Side-chain replacements in an antibody Fv against a Candida albicans lipid transfer protein

The binder covers a patch of β-strands and a hydrophobic loop on the phosphatidylglycerol/phosphatidylinositol transfer protein of Candida albicans. All structures and binding outcomes here are computed, not measured.

Target sequence: TKPIPGDSPIEVCDASEKQLLHLDEVIVTPNPPVAGQNLTFTAVGTLDKTIEEGAYVEVEVRYGFIKLIHQTYDLCEEIVKVDLQCPIKSGKQTITKNVEIPEEVPPGKYLVVARAYTKDDEYITCLTATIIFPVQ

Starting Fv: VH: EVQLVESGGGLVQPGGSLRLSCAASGFTFSSYDMNWVRQAPGKGLEWVSWISYDSLQTYYADSVKGRFTISRDNAKNSLSLQMNSLRDEDTAVYYCARDSPESPYPAFAVWGQGTTVTVSS VL: DIQMTQSPSSVSASVGDRVTITCRASQGIYNTLAWYQQKPGKAPKFLIYATSRLASGVPSRFSGSGSGTDFTLTISSLQPEDFATYYCLQADVDTITFGGGTKVEIK

Structure prediction before any mutation:
């Protein structure tokens, strides 16, 4: 993986592959994330190509060996949640979003991986985060 | 045809090193978590190590932690096990095994034929 | 780590017999237990996953059940090709553990 400047648990995965999104800074507050608390996510980056309808993201969440989530989502539907819409224009992008973390998250180590692709299967980005929720 | 073929086994002295390889064919290797499992002569199966399909996670049995390193090269469809500081108790047939993506938990649906490692003075 | 205890360690049986093999975990596990068959000199063969689901190509005489700490593999009518050693497998969040094995032998 490749670290991203800023205070966050997020890193770029599959960094040897060409990726259309180049992140300059990611900030997550609080870091580490805390169960039952809102989290503010801020990202600044540059996108090499305009992203059209048909883009998708594969999300995987593991709890140790256990696969909790392994699903593909429509990127253009999901990006609405961060106040964006397709087409996402090439060039500089800045987003800030609040995310709510459920209070009832079991303690342990979680690995999150998100892989985004264009409709033509071109790699937009691979992002990963390891999040540890301690025993309360 | 889905195949896993282990190689690199042999005779080695205690304290020595050996590198095992597993060549995969007939499936999209980069989509599957992989394992090493061993079996000492006349004994049962023992899990050794696991690596995720994307190499983002690895896990090891306590008996090998710090001595063995699992790795994969998805471009070459190969799984490797670097074994250092070998001991008599590491003598076994070593199998590579493909995990099942349909199960949320490990399930080893495809196994290789194994390669034999003998650690002896 | 979770310990897996298989019993019996061996069983002598005749063709047509009903054979039951037990695997017990040292603490509660998810319903994720798997079963494997191994014949001498061969790699293990996958039989059952998720406690009770048959792997592709496995005859219906094999069945699995259980929950919590106690799990069973049943062969309803033993066939000549079923003489083998059987292993259970469980996964915790960071560790995979096989049982010690049960050898099914011809009487």
């Amino acid at each position: 993986t490749k670290p991203i400047p800023g205070d966050s648990p997020i890193e770029v995965c599959d960094a040897s592959e060409k990726q259309l999104l180049h992140l300059d800074e990611v900030i997550v507050t609080p870091n580490p994330p805390v169960a039952g608390q809102n989290l503010t996510f801020t990202a600044v980056g540059t996108l090499d190509k305009t992203i059209e309808e048909g883009a998708y993201v594969e999300v995987e969440v593991r709890y140790g060996f256990i696969k909790l989530i392994h699903q593909t989502y429509d990127l253009c539907e999901e990006i609405v949640k961060v106040d964006l819409q397709c087409p996402i224009k090439s060039g500089k992008q800045t987003i800030t979003k609040n995310v709510e973390i459920p209070e009832e998250v079991p303690p342990g180590k979680y690995l999150v991986v998100a892989r985004a692709y264009t409709k033509d299967d071109e790699y937009i980005t691979c992002l990963t985060a390891t999040i540890i929720f301690p025993v309360q | 045809e889905v195949q896993l073929v282990e190689s690199g086994g042999g005779l080695v002295q205690p304290g020595g090193s050996l590198r095992l390889s597993c060549a995969a064919s007939g499936f999209t290797f980069s989509s599957y978590d992989m394992n090493w499992v061993r079996q000492a002569p006349g004994k049962g199966l023992e899990w050794v190590s696991w690596i995720s399909y994307d190499s983002l996670q690895t896990y090891y049995a306590d008996s090998v932690k710090g001595r063995f390193t699992i790795s994969r090269d998805n471009a070459k469809n190969s799984l490797s096990l670097q074994m250092n500081s070998l001991r008599d108790e590491d003598t076994a047939v070593y199998y590579c095994a493909r995990d099942s993506p349909e199960s949320p938990y490990p399930a080893f649906a495809v196994w290789g034929q194994g390669t034999t490692v003998t650690v002896s003075s | 780590d979770i310990q897996m205890t298989q019993s019996p360690s061996s069983v002598s049986a005749s063709v047509g017999d009903r054979v039951t093999i037990t695997c017990r975990a040292s603490q509660g596990i998810y319903n994720t237990l798997a079963w494997y068959q191994q014949k001498p000199g061969k790699a293990p063969k996958f039989l059952i996953y998720a406690t009770s689901r048959l792997a592709s190509g496995v005859p219906s005489r094999f069945s699995g059940s259980g929950s919590g700490t106690d799990f069973t593999l049943t062969i309803s009518s033993l066939q000549p090709e079923d003489f083998a050693t059987y292993y259970c497998l469980q996964a915790d969040v960071d560790t995979i553990t096989f049982g010690g094995g049960t050898k099914v032998e011809i009487k």

Numbering runs sequentially along each chain. The target's loop residue Phe65 sits among heavy-chain Trp47, Trp50, Tyr59 and Pro106 and light-chain Ile96, while its neighbour Ile66 meets heavy-chain Tyr105 and light-chain Tyr30. On the strands, target Arg62 and Arg115 form salt bridges with heavy-chain Asp33 and Asp54, respectively. Each mutant is built on and compared with the parent, the best design so far.

1. Heavy-chain L56F with light-chain D92N/D94N leaves the predicted stability of the complex about unchanged. In CDR-H2, Phe56 lies against target Cys13 and Val113 as leucine did. The two CDR-L3 positions lose their charges but stay at the fringe of the target loop.

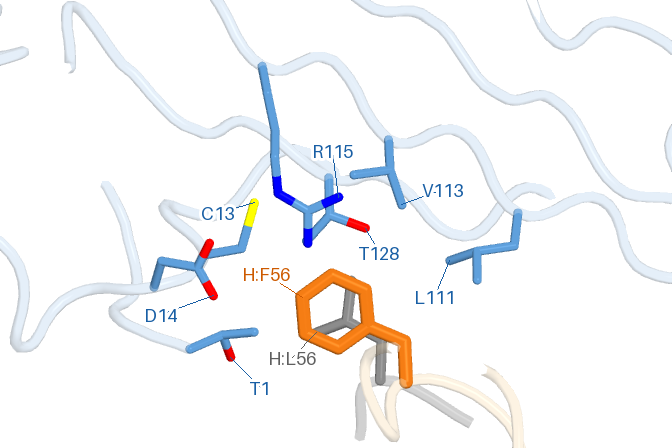
Heavy-chain L56F near target Cys13 and Val113, with the old side chain gray, the new one orange and target residues blue. These views use one predicted model apiece and draw its polar contacts as dashes; a bond that most other predictions lack is treated as absent in the text.

2. Introduced into the parent, heavy-chain L56F/P101L roughly conserves predicted affinity. This time the ring leaves target Cys13 and spreads over Thr1, Leu111, Val113 and Thr128, with no evident benefit. Leu101 in CDR-H3 only grazes target Lys67, where proline had no consistent contact.

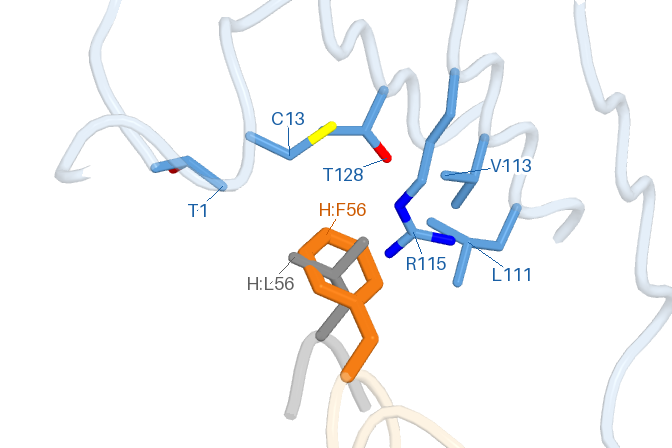
Heavy-chain L56F with target Thr1, Leu111, Val113 and Thr128.

3. Heavy-chain D33E/P106W is predicted to yield a looser binder. The mutant cannot be placed reliably, so its contacts are unknown. Lengthening the acid paired with target Arg62 could spoil that bridge, and tryptophan could crowd target Phe65, but the effects cannot be separated.

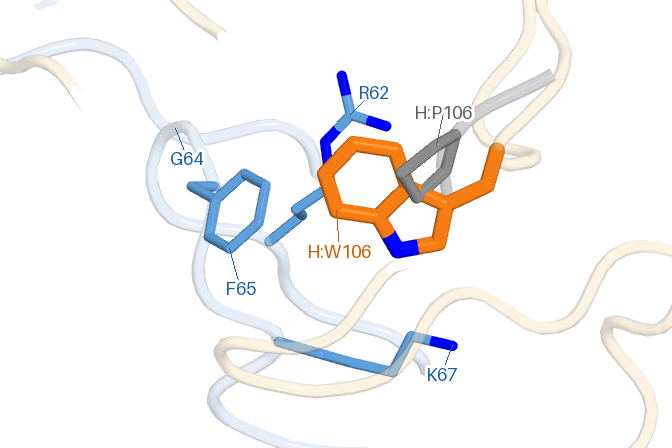
Heavy-chain P106W near target Arg62 and Phe65, with the old binder laid onto the new pose.

4. According to the prediction, heavy-chain Y53D/Q57L/P104R holds the target slightly better, and it becomes the parent. Position 53 gives up tyrosine's hydrogen bonds and packing with target Glu60 and Arg115 for a salt bridge to Arg62, despite the like charge of Glu60 nearby. Leu57 keeps glutamine's contact with target Leu111 and adds Arg62. Arg104 loses proline's backbone hydrogen bond to target Lys67 and only brushes that region. The contacts suggest that the gain comes from CDR-H2, though no replacement is isolated.

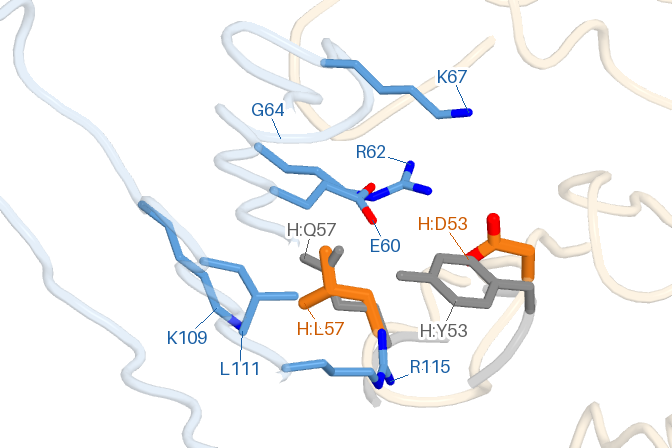
Heavy-chain Y53D/Q57L with target Glu60, Arg62, Leu111 and Arg115.

5. Heavy-chain R104Y/P106W with light-chain I96L is modelled as affinity-lowering. Tyr104 settles against target Ile66, and Trp106 and Leu96 still meet target Phe65. However, heavy-chain Tyr105 loses target Ile66 and light-chain Val93 loses target Tyr63, as though reshaping the pocket displaces its neighbours.

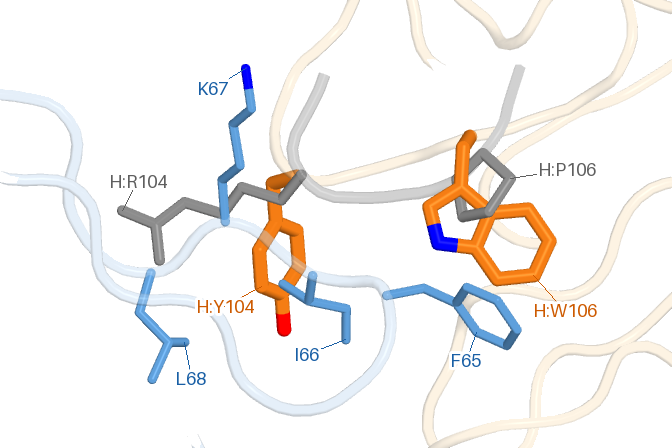
Heavy-chain R104Y/P106W beside target Phe65, Ile66 and Lys67.

6. Heavy-chain D54W/Y59L with light-chain D92W destabilizes the modelled complex. Trp54 abandons the salt bridge to target Arg115 and lies against Glu58, His70 and Gln71. The binder shifts, and heavy-chain Asp53 loses its bridge to target Arg62. Leu59 keeps target Phe65 but not Gly64, while Trp92 reaches target Tyr63. The lost charge pairs are a plausible cause.

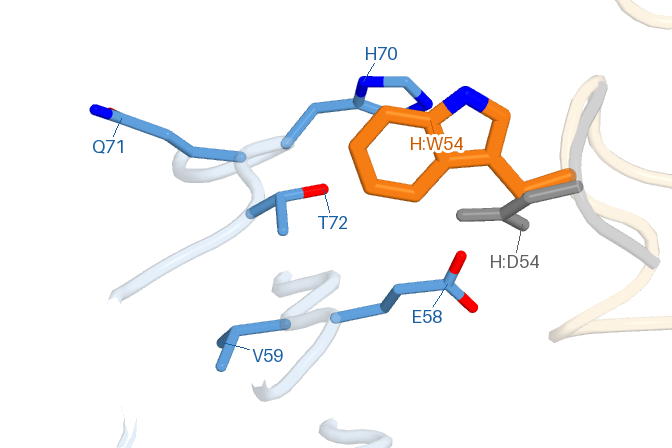
Heavy-chain D54W near target Glu58, His70 and Gln71, with the old binder laid onto the new pose.

7. With heavy-chain L56F/R104P, expected affinity is about conserved. Phe56 adds target Leu111 to leucine's contacts, while heavy-chain Trp47 slips off target Phe65. Pro104 makes no lasting contact, but arginine is hardly engaged in this parent, so there may be little to lose.

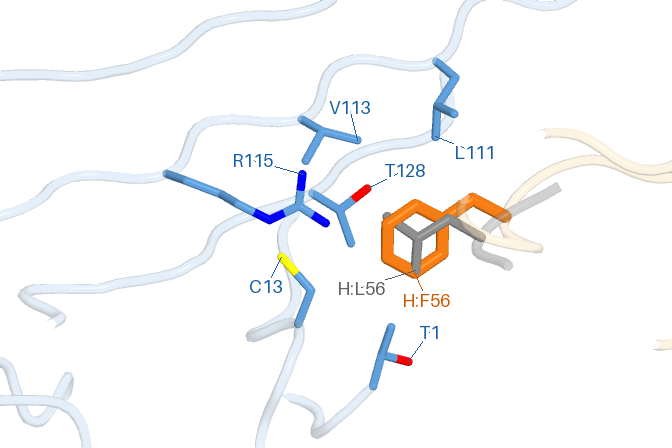
Heavy-chain L56F with target Cys13, Leu111 and Val113.

8. Light-chain D92W yields a tighter predicted binder and is carried forward. Where aspartate only skimmed target Phe65, the indole rests on Tyr63 and Ile66, nonpolar surfaces that suit a large ring better than a charge. Heavy-chain Arg104 also gains a hydrogen bond to the backbone of target Lys67. The loss in mutant 6 therefore probably involved its heavy-chain replacements.

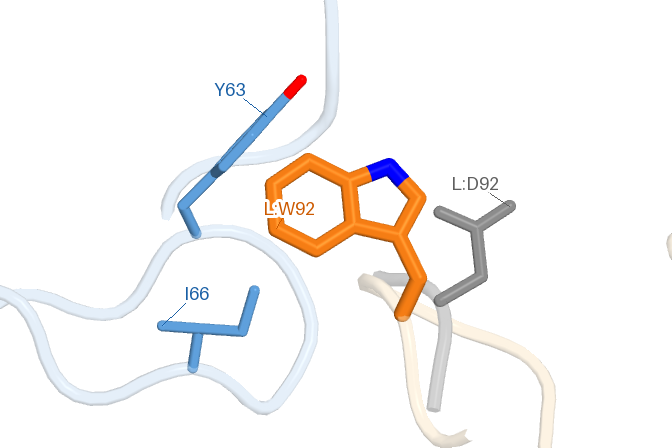
Light-chain D92W with target Tyr63 and Ile66.

9. The prediction makes heavy-chain D33W/W50V far worse at holding the target. No trustworthy pose emerges. In the parent, Asp33 pairs with target Arg62 and Trp50 lies against both Arg62 and Phe65, so removing the charge and the ring together probably dismantles the centre of the site.

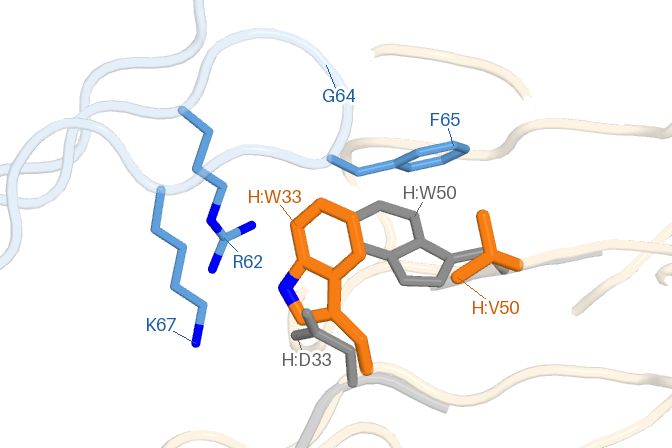
Heavy-chain D33W/W50V near target Arg62 and Phe65.

10. Heavy-chain D54E with light-chain D94N is computed to be slightly affinity-enhancing, and it becomes the parent. The longer acid keeps the bridge to target Arg115, with target Asp14 now its like-charged neighbour instead of Glu60. Heavy-chain Leu56 moves from target Cys13 and Val113 to Leu111, and heavy-chain Trp50 loses target Arg62. Asn94 remains peripheral. These exchanges do not clearly explain the small gain.

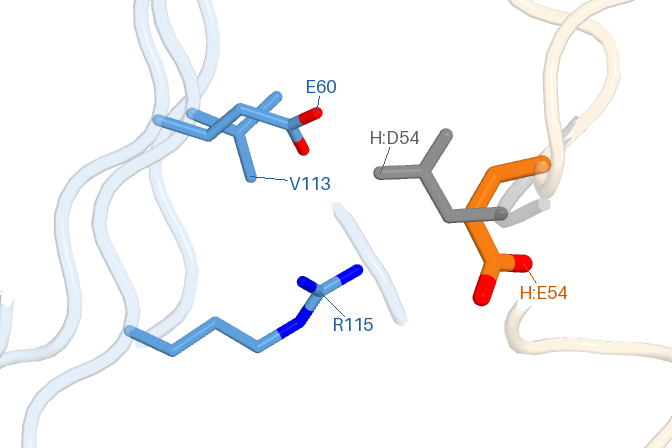
Heavy-chain D54E with target Glu60, Val113 and Arg115.

11. Heavy-chain R104P with light-chain T95S is predicted to destabilize the complex. In this parent, Arg104 lies along target Lys67 and hydrogen-bonds to the backbones of Lys67 and Leu68. Proline retains only the Lys67 bond, and light-chain Trp92 loses target Tyr63. Position 95 scarcely reaches the target with either side chain, making the lost arginine the likelier cause.

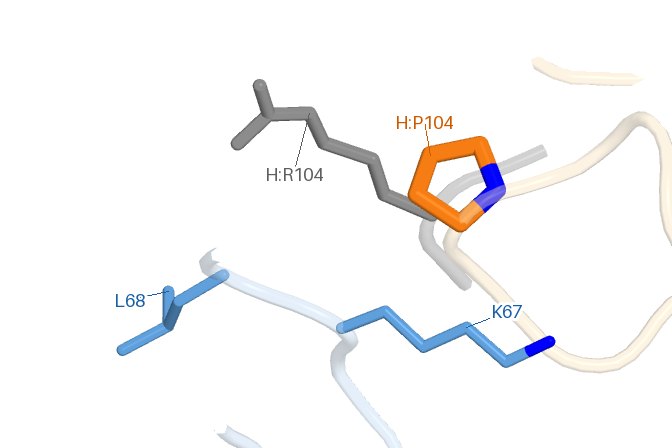
Heavy-chain R104P with target Lys67 and Leu68.

12. Introducing light-chain V93T/N94D compromises predicted affinity. Thr93 keeps the backbone hydrogen bond to target Phe65 but loses valine's contact with Tyr63, as might follow from exchanging a methyl for a hydroxyl. Heavy-chain Arg104 and Tyr105 also let go of target Leu68 and Ile66, respectively. Asp94 makes little contact, though its restored charge could contribute.

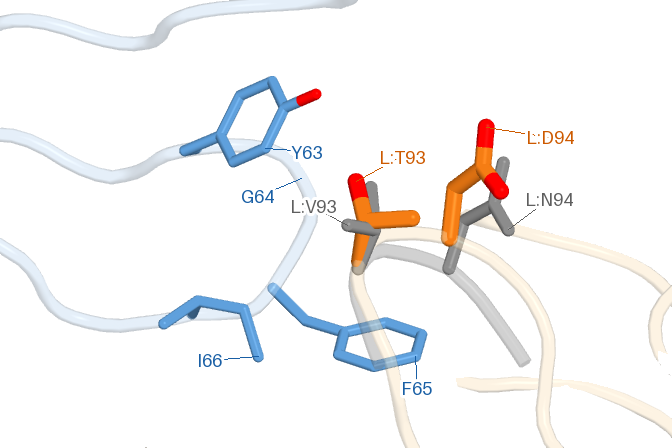
Light-chain V93T/N94D beside target Tyr63 and Phe65.

13. Heavy-chain R104P with light-chain T95S/I96A yields a looser binder in the model. Proline again gives up the packing on target Lys67 and the bond to Leu68, while Ser95 stays marginal. Alanine hardly reaches target Phe65, which isoleucine supported, but any separate cost is hidden by the other replacements.

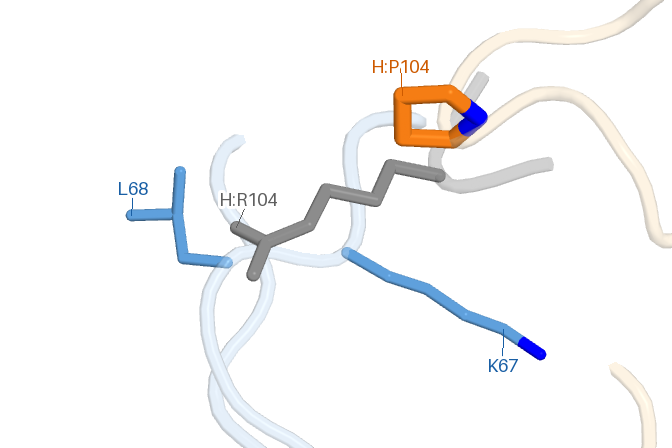
Heavy-chain R104P beside target Lys67 and Leu68.

14. By the prediction, heavy-chain L57S/S103Y holds the target less well. Ser57 trades leucine's packing against target Lys109 and Leu111 for a hydrogen bond to Lys109, and Tyr103, like serine, only grazes target Lys67. A polar bond competing with water may be poor compensation for the nonpolar contact.

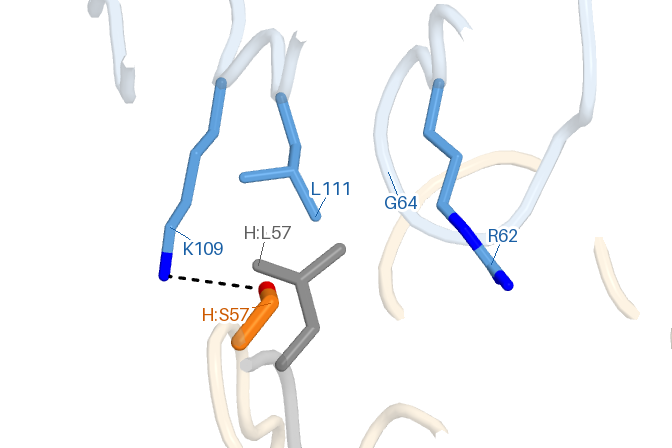
Heavy-chain L57S with target Lys109 and Leu111.

15. Heavy-chain R104P alone is modelled as affinity-lowering. The backbone bond to target Lys67 survives, but the packing there and the bond to Leu68 go. Heavy-chain Glu54 also loses its bridge to target Arg115, and heavy-chain Tyr105 leaves target Ile66. This isolates a preference for arginine, and the contrast with mutant 7 suggests that it matters only once its surroundings let it engage.

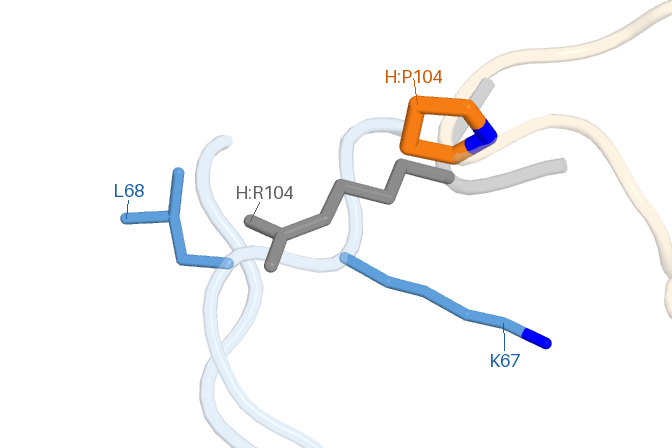
Heavy-chain R104P next to target Lys67 and Leu68.

16. Heavy-chain S52D/R104P with light-chain W92N greatly destabilizes the predicted complex. Asn92 loses the indole's hold on target Tyr63 and Ile66, and Pro104 lacks even the backbone bond to target Lys67. Asp52 approaches target Arg62 without forming a salt bridge. Weakening CDR-H3 and CDR-L3 together could explain the size of the loss.

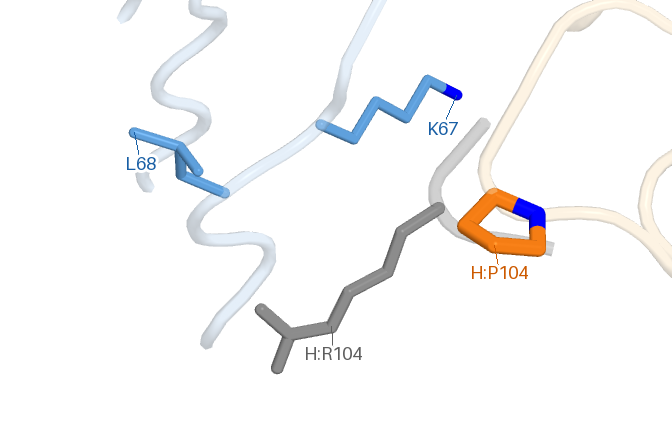
Heavy-chain R104P near target Lys67 and Leu68.

17. With heavy-chain Y105L and light-chain I96V, computed affinity is compromised. The smaller side chains still meet target Ile66 and Phe65, respectively, but heavy-chain Arg104 loses its hydrogen bonds to target Lys67 and Leu68. The larger residues may help position CDR-H3 as well as touch the target.

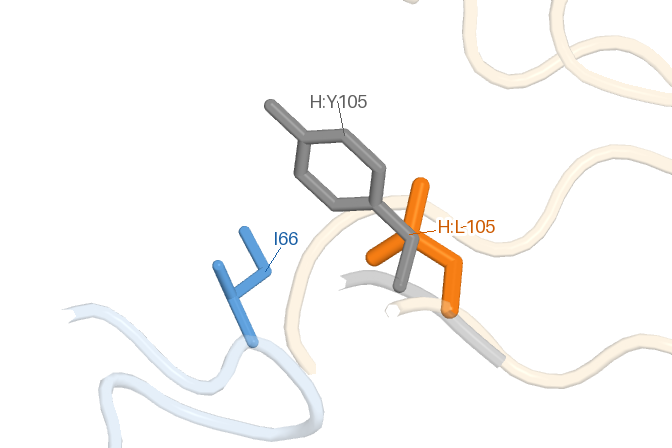
Heavy-chain Y105L with target Ile66.

18. Heavy-chain L56F/R104P with light-chain I96A is expected to bind more loosely. Phe56 extends from target Leu111 to Thr1 and Val113. That apparently cannot offset proline's reduced contact with target Lys67 and Leu68, together with alanine's retreat from Phe65.

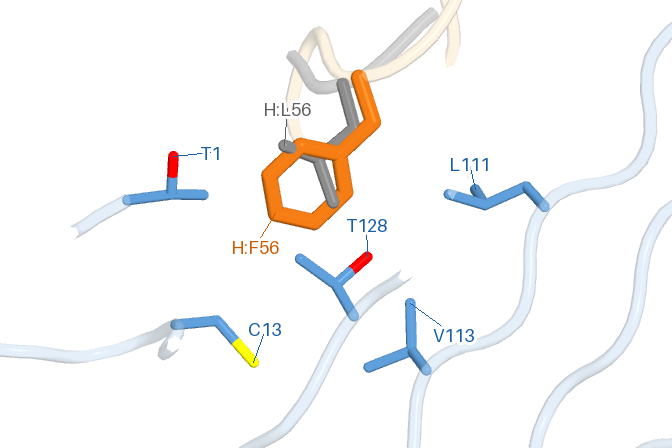
Heavy-chain L56F with target Thr1, Leu111 and Val113.

19. According to the prediction, light-chain V93W holds the target about as well as the parent, which is retained. Tryptophan preserves the contact with target Tyr63 and the backbone bond to Phe65, and adds Gly64, Ile66, Gly108 and Lys109. The contacts do not explain why this wider footprint brings no gain.

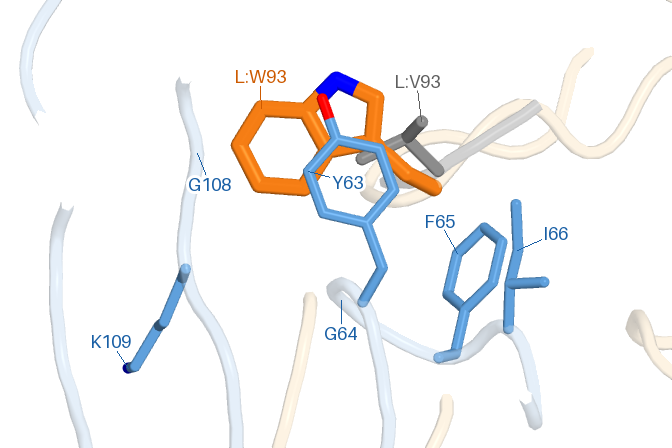
Light-chain V93W with target Tyr63, Ile66, Gly108 and Lys109.

The best design is mutant 10, carrying heavy-chain Y53D/D54E/Q57L/P104R and light-chain D92W/D94N. Its predicted binding is far better than that of the starting Fv, with moderate confidence in the modelled interface.

Final Fv: VH: EVQLVESGGGLVQPGGSLRLSCAASGFTFSSYDMNWVRQAPGKGLEWVSWISDESLLTYYADSVKGRFTISRDNAKNSLSLQMNSLRDEDTAVYYCARDSPESRYPAFAVWGQGTTVTVSS VL: DIQMTQSPSSVSASVGDRVTITCRASQGIYNTLAWYQQKPGKAPKFLIYATSRLASGVPSRFSGSGSGTDFTLTISSLQPEDFATYYCLQAWVNTITFGGGTKVEIK

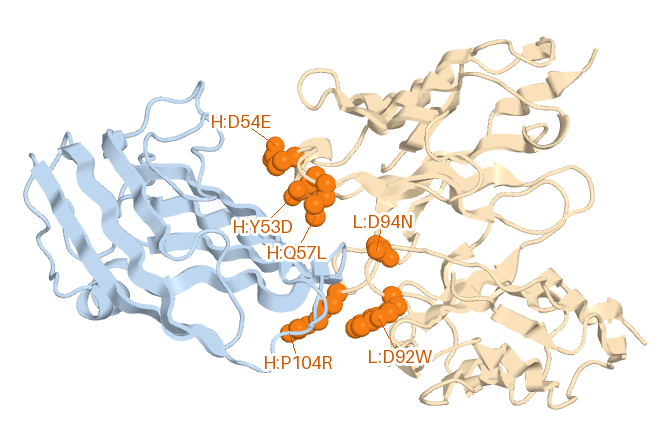
The final complex, with the target pale blue, the binder pale orange and side chains that differ from the start as orange spheres.

The predictions favor a nonpolar enclosure for target Tyr63, Phe65 and Ile66. Heavy-chain Trp50, Tyr59 and Pro106 and light-chain Ala91 and Ile96 surround the phenylalanine, while heavy-chain Tyr105 and light-chain Trp92 and Val93 cover its neighbours. Tryptophan at light-chain 92 is the clearest single gain, and position 93 beside it accepts valine or tryptophan. In this setting, heavy-chain 104 favors arginine over proline against target Lys67 and Leu68.

On the strands, the favored designs keep acids at heavy-chain 33 and 54, facing target Arg62 and Arg115, and leucine at heavy-chain 57 over target Lys109 and Leu111. Mutants that remove those acids, make that leucine polar or resize the pocket around target Phe65 fare worse, although each carries several replacements. Extra bulk at heavy-chain 56 or light-chain 93 can add contacts but brings no predicted gain in affinity.